The target is a phage tail assembly chaperone-like domain-containing protein from Moritella viscosa.

Target sequence: MQENNTNSELGYLDAEMANETKWSTVRVIRDAKLKATDWLVIKYMGSGESLPDAWKQYRSTLRDIPQSGVEPDAIVWPLKPAIS

Starting nanobody, numbered sequentially along the chain like the target: QVQLVESGGGLVQAGGSLRLSCAASGNLRFALGMGWYRQTPGSQRELVATIGLSYGRIAGNTNYVDSVKGRFTISGDNAKNTVYLQMSSLKPEDTAVYYCNLEFYDGLTLELYDYWGQGTQVTVSS

Computed backbone of the complex, before any changes:
């Protein structure tokens, strides 16, 4: 008797759908983190000063996360710099 | 909701050690990071150390303010949803109220939110 194993096909499609959902979540969180730094960008623009390099790097790392080549579950979020 | 419970503060002589603990409870799926901040009277709260989370699990990357590098270590225990701050070579200037922080992504408001513990006093005598 041959069992029809639909779980392997559904599991594969489920894995692809779940992965796409994970990336959608990553991008939304990345955008929220960038938005949370916008006040700092505006502050330095208003004073005519450059944004500190640590904050520039933090924002650049955030922007590049979707192109990092890591699986969404393996993403390690950059941490805010210890400076204000 | 998320709740943070800190413990481990106290009085210690300069050169001594303390270990702070922060146990997190509630829905931690979108917890993005945990850490420790400290505050002295009349000053703003200062980042001390943070550790990254991914989907509520400790991811292992860490960051420290320069004044504590080499002396303080942040770590975590996923089974207990707890982060620790091991403080060594303590100095009188480390005296402060230490607060646990959890950065959380709220999928309903699409905003980042910070949860804070109640604070634990660390006093380093000379």
């Amino acid at each position: 008797m041959q069992e029809n194993n639909t779980n392997s096909e559904l599991g594969y499609l489920d894995a692809e759908m779940a992965n796409e959902t994970k990336w959608s979540t990553v991008r939304v969180i990345r955008d929220a983190k960038l938005k949370a730094t916008d006040w700092l960008v505006i502050k330095y623009m208003g004073s005519g000063e450059s944004l500190p390099d640590a904050w520039k790097q933090y924002r650049s790392t955030l922007r590049d996360i979707p192109q990092s080549g890591v699986e969404p579950d393996a993403i390690v979020w950059p941490l805010k710099p210890a400076i204000s | 909701q998320v709740q943070l419970v800190e413990s481990g503060g106290g009085l210690v002589q300069a050169g001594g050690s303390l270990r702070l603990s922060c146990a997190a409870s509630g829905n931690l799926r979108f917890a993005l990071g945990m850490g420790w901040y400290r505050q002295t009277p009349g000053s703003q709260r200062e980042l001390v150390a943070t550790i990254g989370l991914s989907y509520g699990r400790i991811a292992g990357n860490t960051n420290y303010v320069d004044s504590v590098k080499g002396r303080f270590t942040i770590s975590g225990d996923n089974a207990k949803n707890t982060v620790y701050l091991q403080m060594s070579s303590l100095k009188p200037e480390d005296t402060a109220v230490y607060y646990c922080n959890l950065e959380f992504y709220d999928g309903l408001t699409l905003e980042l939110y910070d949860y804070w513990g109640q604070g634990t006093q660390v006093t380093v005598s000379s």

All structures and binding outcomes here are computed predictions, and none has been measured.

Problem: Can you estimate whether L32N improves, impairs or maintains the binding of the starting design?

Solution: It is predicted to impair binding. Leu32, in the binder's CDR1, rests against target Ile29 and Lys33, and the mutant cannot be placed reliably on the target. A polar amide is probably a poor partner for isoleucine and the hydrocarbon stem of lysine. The starting design remains the running best.

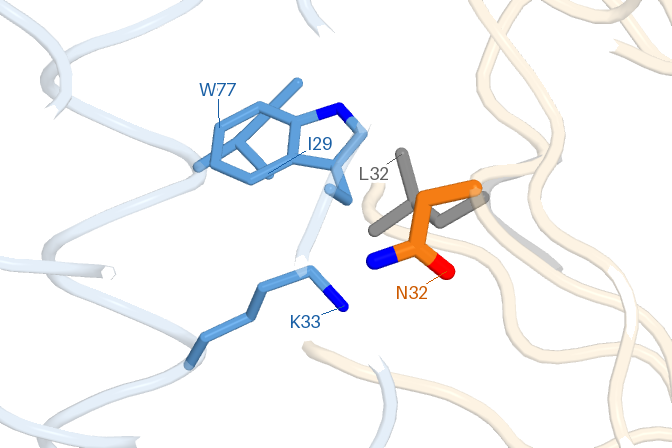
L32N overlaid on the earlier pose near Ile29, Lys33 and Trp77, with the old side chain gray, the new one orange and target residues blue. Dashes in these pictures mark polar contacts in a single prediction; a bond that most other predictions lack is treated as absent in the text.

Problem: Does Y55E+E103R+E111D leave the predicted affinity intact?

Solution: No, predicted affinity drops sharply. Binder Tyr55 in CDR2 lies against target Asp73, while Glu103 and Glu111 in CDR3 form salt bridges with target Lys33 and Lys35. The mutant has no trustworthy pose. Glu55 and Arg103 would each face a like charge and Asp111 has less reach, so any of the three could be responsible.

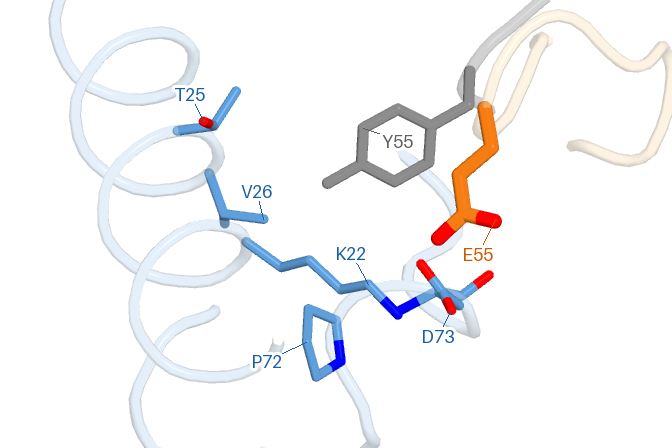
Y55E overlaid on the earlier pose near Val26, Pro72 and Asp73.

Problem: Can you tell whether S54F+L112D damages the interface?

Solution: Yes, predicted binding suffers badly. Binder Ser54 in CDR2 only grazes target Asp73 and Ile75, whereas Leu112 in CDR3 sits on target Ala32 and Lys33. No convincing pose emerges. Aspartate may be costly to bury against alanine, and the phenyl ring may crowd the target's loop.

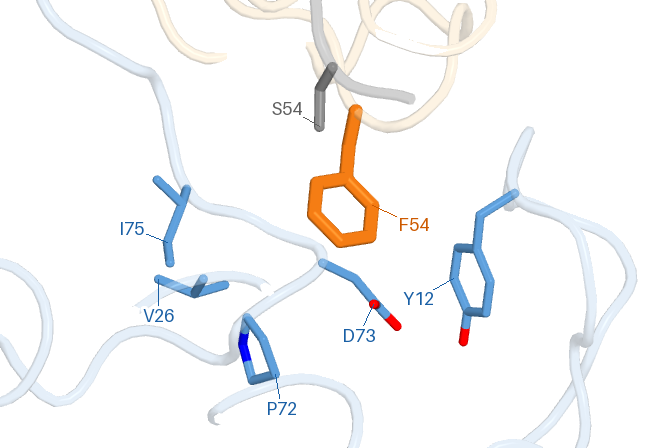
S54F beside Pro72, Asp73 and Ile75.

Problem: If G52D+L112V went into the binder, would the complex be more or less stable?

Solution: Much less stable, by prediction. Binder Gly52 in CDR2 just brushes target Leu79, and the mutant's placement is uncertain. Aspartate adds bulk and charge near that leucine, while valine may be too short to cover Ala32 and Lys33 as Leu112 does.

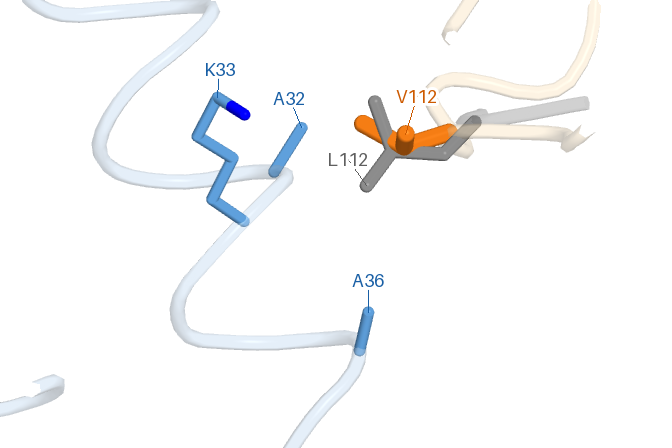
L112V beside Ala32, Lys33 and Ala36.

Problem: What happens to binding in the L32A+G52V mutant?

Solution: It is expected to fall steeply, and no dependable pose is found. Alanine removes most of the side chain that meets target Ile29 and Lys33. Valine may need room or backbone flexibility that only glycine allows at binder position 52, but the two effects cannot be separated.

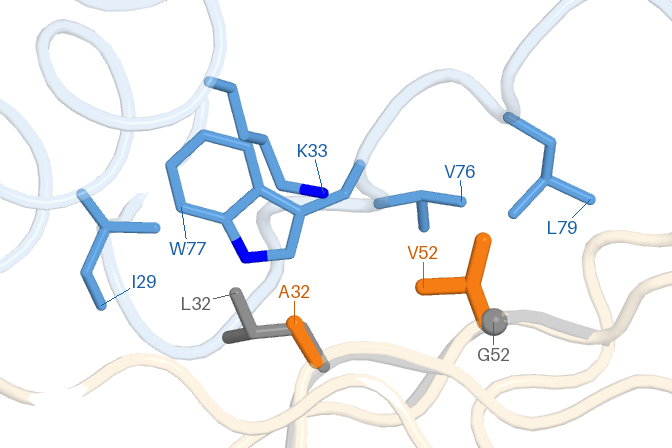
L32A+G52V overlaid on the earlier pose near Ile29, Lys33 and Leu79.

Problem: Would you expect Y105S+L112K to improve, impair or maintain binding?

Solution: It is predicted to impair binding severely. Binder Tyr105 in CDR3 covers Val28, Ile29 and Ala32 on a target helix, next to the patch held by Leu112. The mutant lacks a credible pose, plausibly because serine uncovers that nonpolar surface and lysine brings a positive charge toward target Lys33.

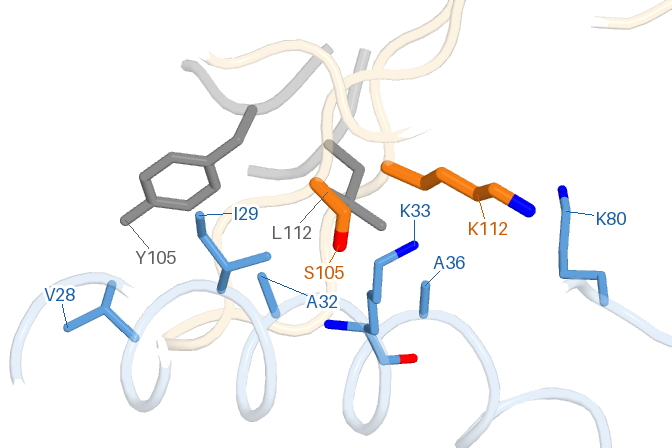
Y105S+L112K overlaid on the earlier pose near Val28, Ile29, Ala32 and Lys33.

Problem: Does F30L+Y105F leave the predicted affinity intact?

Solution: Predicted affinity actually increases. Binder position 30 in CDR1 has no lasting target contact before or after. Phe105 keeps the tyrosine's contacts with Val28, Ile29 and Ala32, and binder Leu110 now also meets Val28. A ring without a hydroxyl may suit this nonpolar patch, though F30L could contribute indirectly. This mutant becomes the running best.

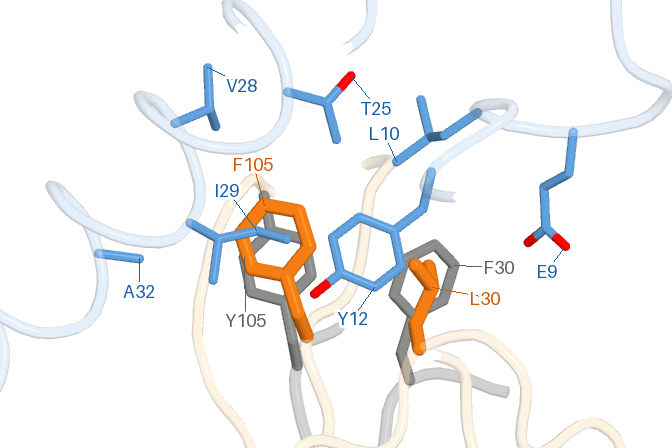
F30L+Y105F with Thr25, Val28, Ile29 and Ala32.

Problem: Can you tell whether I51F+F105Y+L110Y damages the interface?

Solution: Yes, binding likely suffers. Binder position 51 in CDR2 only skims target Leu79 either way, and Tyr110 stays on Val28, but Tyr105 loses Ala32. Binder Tyr55 gains a hydrogen bond to Asp73 and framework Val65 reaches Ala82, without rescuing the mutant. The result fits a preference for phenylalanine at 105 but does not isolate it.

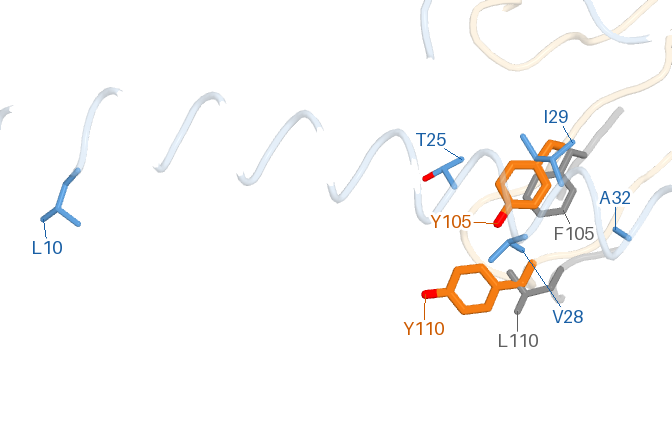
F105Y+L110Y beside Val28, Ile29 and Ala32.

Problem: If L32N+S54Q went into the binder, would the complex be more or less stable?

Solution: Less stable, as modelled. In the running best, binder Ser54 hydrogen-bonds to the backbone of target Ile75, and Gln54 does the same. Asn32, however, hardly reaches Ile29 and Lys33. That lost packing is the likelier cause, even though binder Glu111 picks up a salt bridge to Lys35.

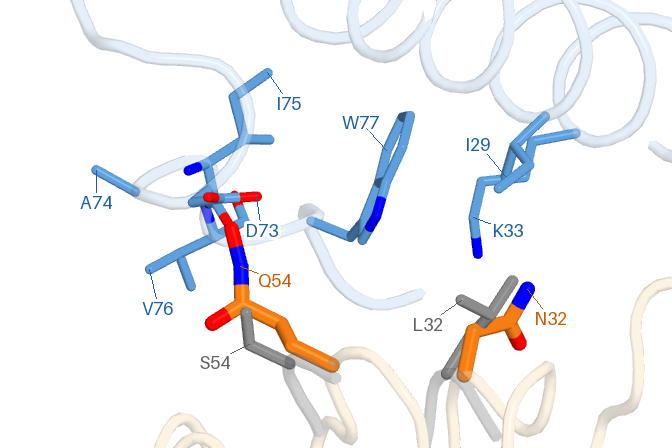
L32N+S54Q with Ile29, Lys33 and Ile75.

Problem: What happens to binding in the L30R+L32N mutant?

Solution: Predicted binding goes down a long way, and the pose becomes unreliable. Asn32 again replaces the leucine on target Ile29 and Lys33. Binder Leu30 has no regular partner on the target, so the contacts do not show what arginine adds to the loss.

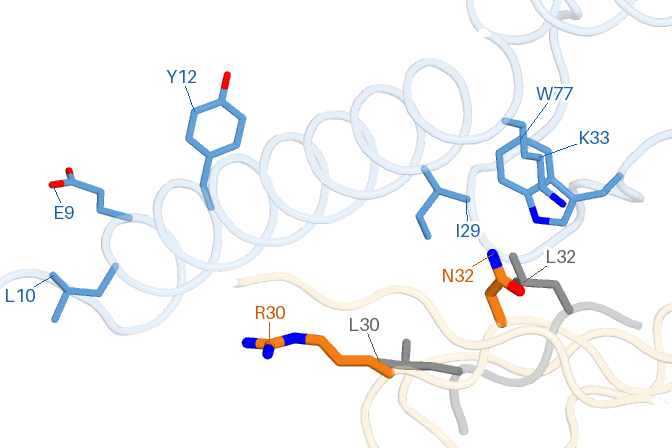
L30R+L32N with Tyr12, Ile29 and Lys33.

Problem: Can you estimate whether S54D+L110Q improves, impairs or maintains binding?

Solution: It likely impairs binding. Binder Asp54 gives up the hydrogen bond to the Ile75 backbone and only grazes target Asp73, a like charge. Gln110 still lies on Val28, though it is more polar than leucine, and binder Leu32 loses Lys33. Either replacement could account for the decline.

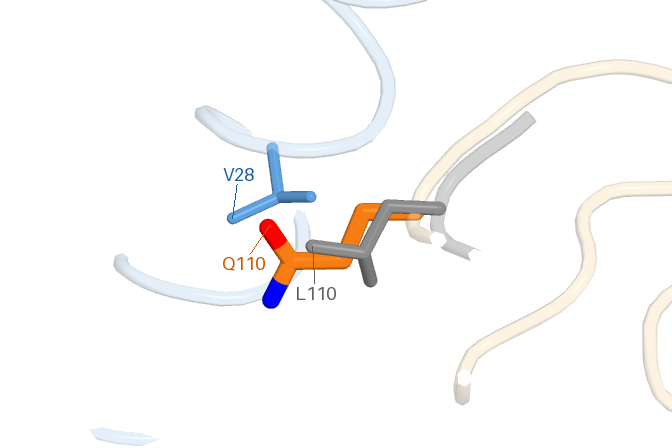
L110Q beside Val28.

Problem: Does Y55F+F105V+G107N leave the predicted affinity intact?

Solution: No, predicted affinity drops heavily. In the running best, binder Tyr55 leans on target Leu13, Phe105 spans Val28, Ile29 and Ala32, and Gly107 in CDR3 makes no consistent contact. The mutant has no reliable pose. Valine may be too small for the patch, or the loop may need its glycine, so this says little about Y55F itself.

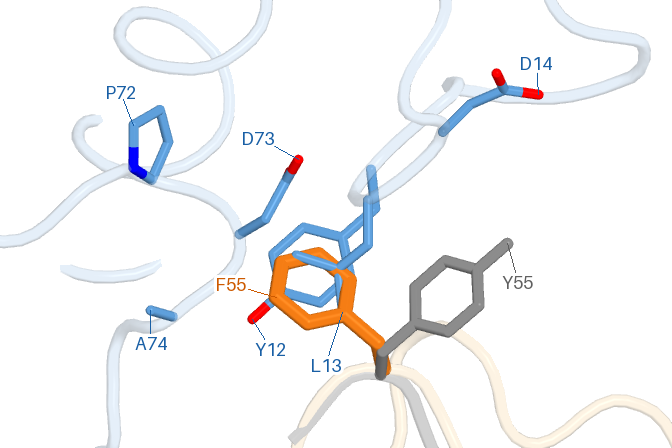
Y55F overlaid on the earlier pose near Leu13, Pro72 and Asp73.

Problem: Can you tell whether S54N damages the interface?

Solution: No, it likely benefits binding. Binder Ser54 hydrogen-bonds to the backbone of target Ile75, while Asn54 bonds to the backbones of both Asp73 and Ile75. The Glu111 salt bridge to Lys35 also appears. A short, neutral amide seems to match this loop, since glutamine and aspartate make no such pair of bonds. S54N joins the running best.

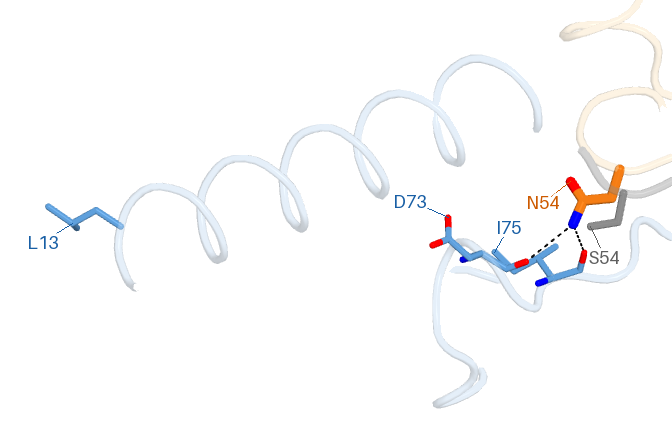
S54N beside Leu13, Asp73 and Ile75.

Problem: If N54S+F104K+E111T went into the binder, would the complex be more or less stable?

Solution: Far less stable, by prediction. Binder Ser54 keeps only the backbone bond to Asp73, Thr111 loses the salt bridge to Lys35, and position 104 in CDR3 has no steady contact either way. The binder shifts, bringing Leu30 and Leu32 onto target Tyr12 and Tyr37 to the Lys80 backbone. These gains apparently cannot offset the losses, which include framework Leu47 leaving Ala82 and Asn61 leaving Trp77 and Leu79.

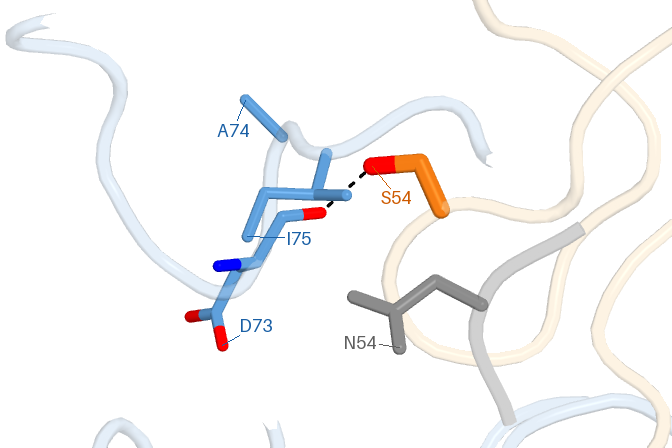
N54S near Asp73, Ala74 and Ile75, with the old binder overlaid on the new pose.

Problem: What happens to binding in the L30F+L53M+Y55F mutant?

Solution: It likely goes up. Binder Phe55 trades the tyrosine's hydrogen bond to Asp73 for packing against target Thr25, Val26 and Pro72, and the restored Phe30 also meets Thr25. Met53, like the leucine before it, only brushes Trp77. Asn54 gains contact with Ile75 and Trp77, including a hydrogen bond to the latter. Broader packing plausibly explains the gain, and all three replacements enter the running best.

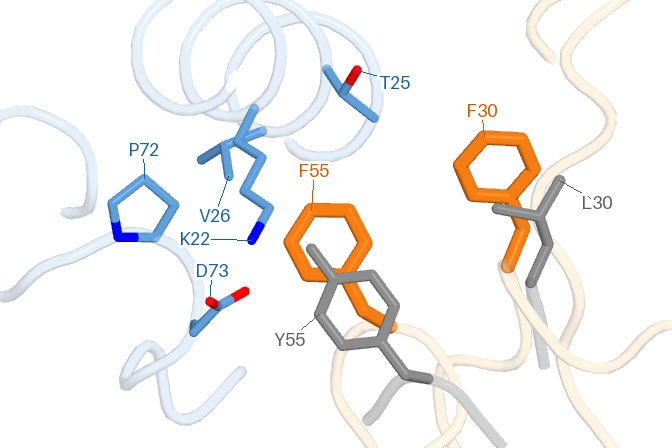
L30F+Y55F beside Thr25, Val26, Pro72 and Asp73.

Problem: Would you expect G52N+F55D to improve, impair or maintain binding?

Solution: It is predicted to impair binding greatly. Binder Asp55 loses the ring's contacts with Thr25, Val26 and Pro72, and position 52 grazes Ile75 instead of Leu79. The pose moves: binder Phe30 leaves Thr25, Leu32 leaves Lys33, Leu47 swaps Ala82 for Leu79, and Gln44 finds Ile83. Both the charge at 55 and the bulk at 52 are plausible causes.

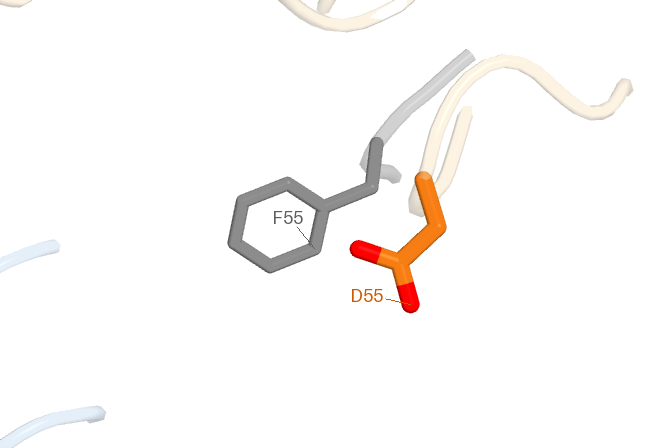
F55D, with the old binder overlaid on the new pose and no target residue close enough to draw.

Problem: Does T50R leave the predicted affinity intact?

Solution: Yes, predicted affinity is about the same. Binder Thr50 in CDR2 scarcely meets target Leu79. Arg50 lies along Lys80 and hydrogen-bonds to its backbone, but also puts two positive charges close together. The effects may cancel, and the running best keeps threonine.

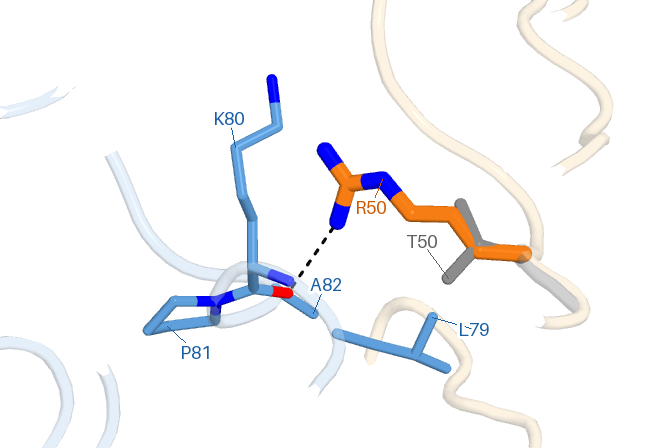
T50R beside Leu79, Lys80 and Ala82.

Problem: Can you tell whether N54S+F55Y damages the interface?

Solution: Yes, binding likely suffers. Binder Asn54 bonds to the backbones of Pro72, Asp73 and Ile75 and to Trp77, whereas Ser54 keeps only the Ile75 bond and rests on Val76. Tyr55 merely skims Val26, Ile29, Pro72 and Trp77, in place of the phenylalanine's close fit. Elsewhere, binder Ala59 gains Val76 as Asn61 loses it, and Val65 reaches Ser84. Both reversions seem to loosen the hold of CDR2.

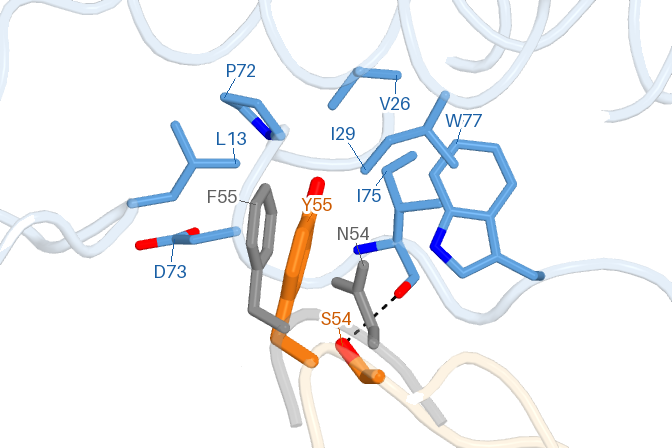
N54S+F55Y with Val26, Pro72, Asp73, Ile75 and Trp77.

Problem: If R29Y+L112I went into the binder, would the complex be more or less stable?

Solution: More stable, as modelled. Binder Arg29 in CDR1 has no lasting contact, and Tyr29 only just reaches target Lys22. Ile112 keeps Ala32 and Lys33 and adds Ala36. Isoleucine may fit this helix face better than leucine, though the tyrosine could share the credit. Both replacements are kept.

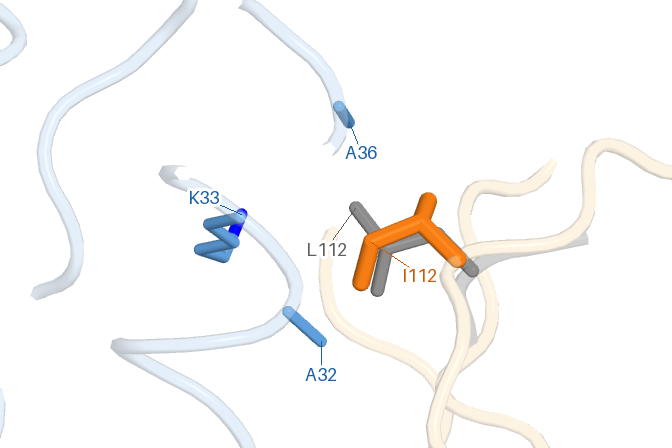
L112I beside Ala32, Lys33 and Ala36.

That mutant is the best overall. It carries R29Y+L53M+S54N+Y55F+Y105F+L112I, has a confidently modelled interface, and is predicted to bind far better than the starting design.

Final sequence: QVQLVESGGGLVQAGGSLRLSCAASGNLYFALGMGWYRQTPGSQRELVATIGMNFGRIAGNTNYVDSVKGRFTISGDNAKNTVYLQMSSLKPEDTAVYYCNLEFFDGLTLEIYDYWGQGTQVTVSS

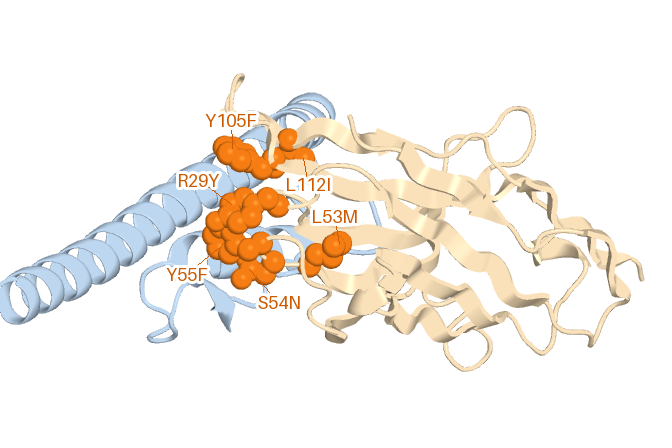
The whole final complex, with the target pale blue, the binder pale orange and side chains that differ from the start as orange spheres.

The predictions favor nonpolar cover along the target's helix from Thr25 to Ala36. On the binder, that means leucine at 32, phenylalanine at 30, 55 and 105, leucine at 110 and isoleucine at 112, with Glu103 and Glu111 pairing with target Lys33 and Lys35.

Along the target's loop, they favor neutral hydrogen-bonding groups. Binder Asn54 engages the backbones of Pro72, Asp73 and Ile75. Framework Asn61 and Asn63, which are never varied, bond to the backbones of Trp77 and Lys80, while Leu47 and Val65 rest on Ala82.

The predictions argue against asparagine at binder position 32. Less directly, since these replacements only come in combinations, they discourage small or charged side chains at 55, 105 and 112, anything larger than glycine at 52, acids near target Asp73 and bases near target Lys33.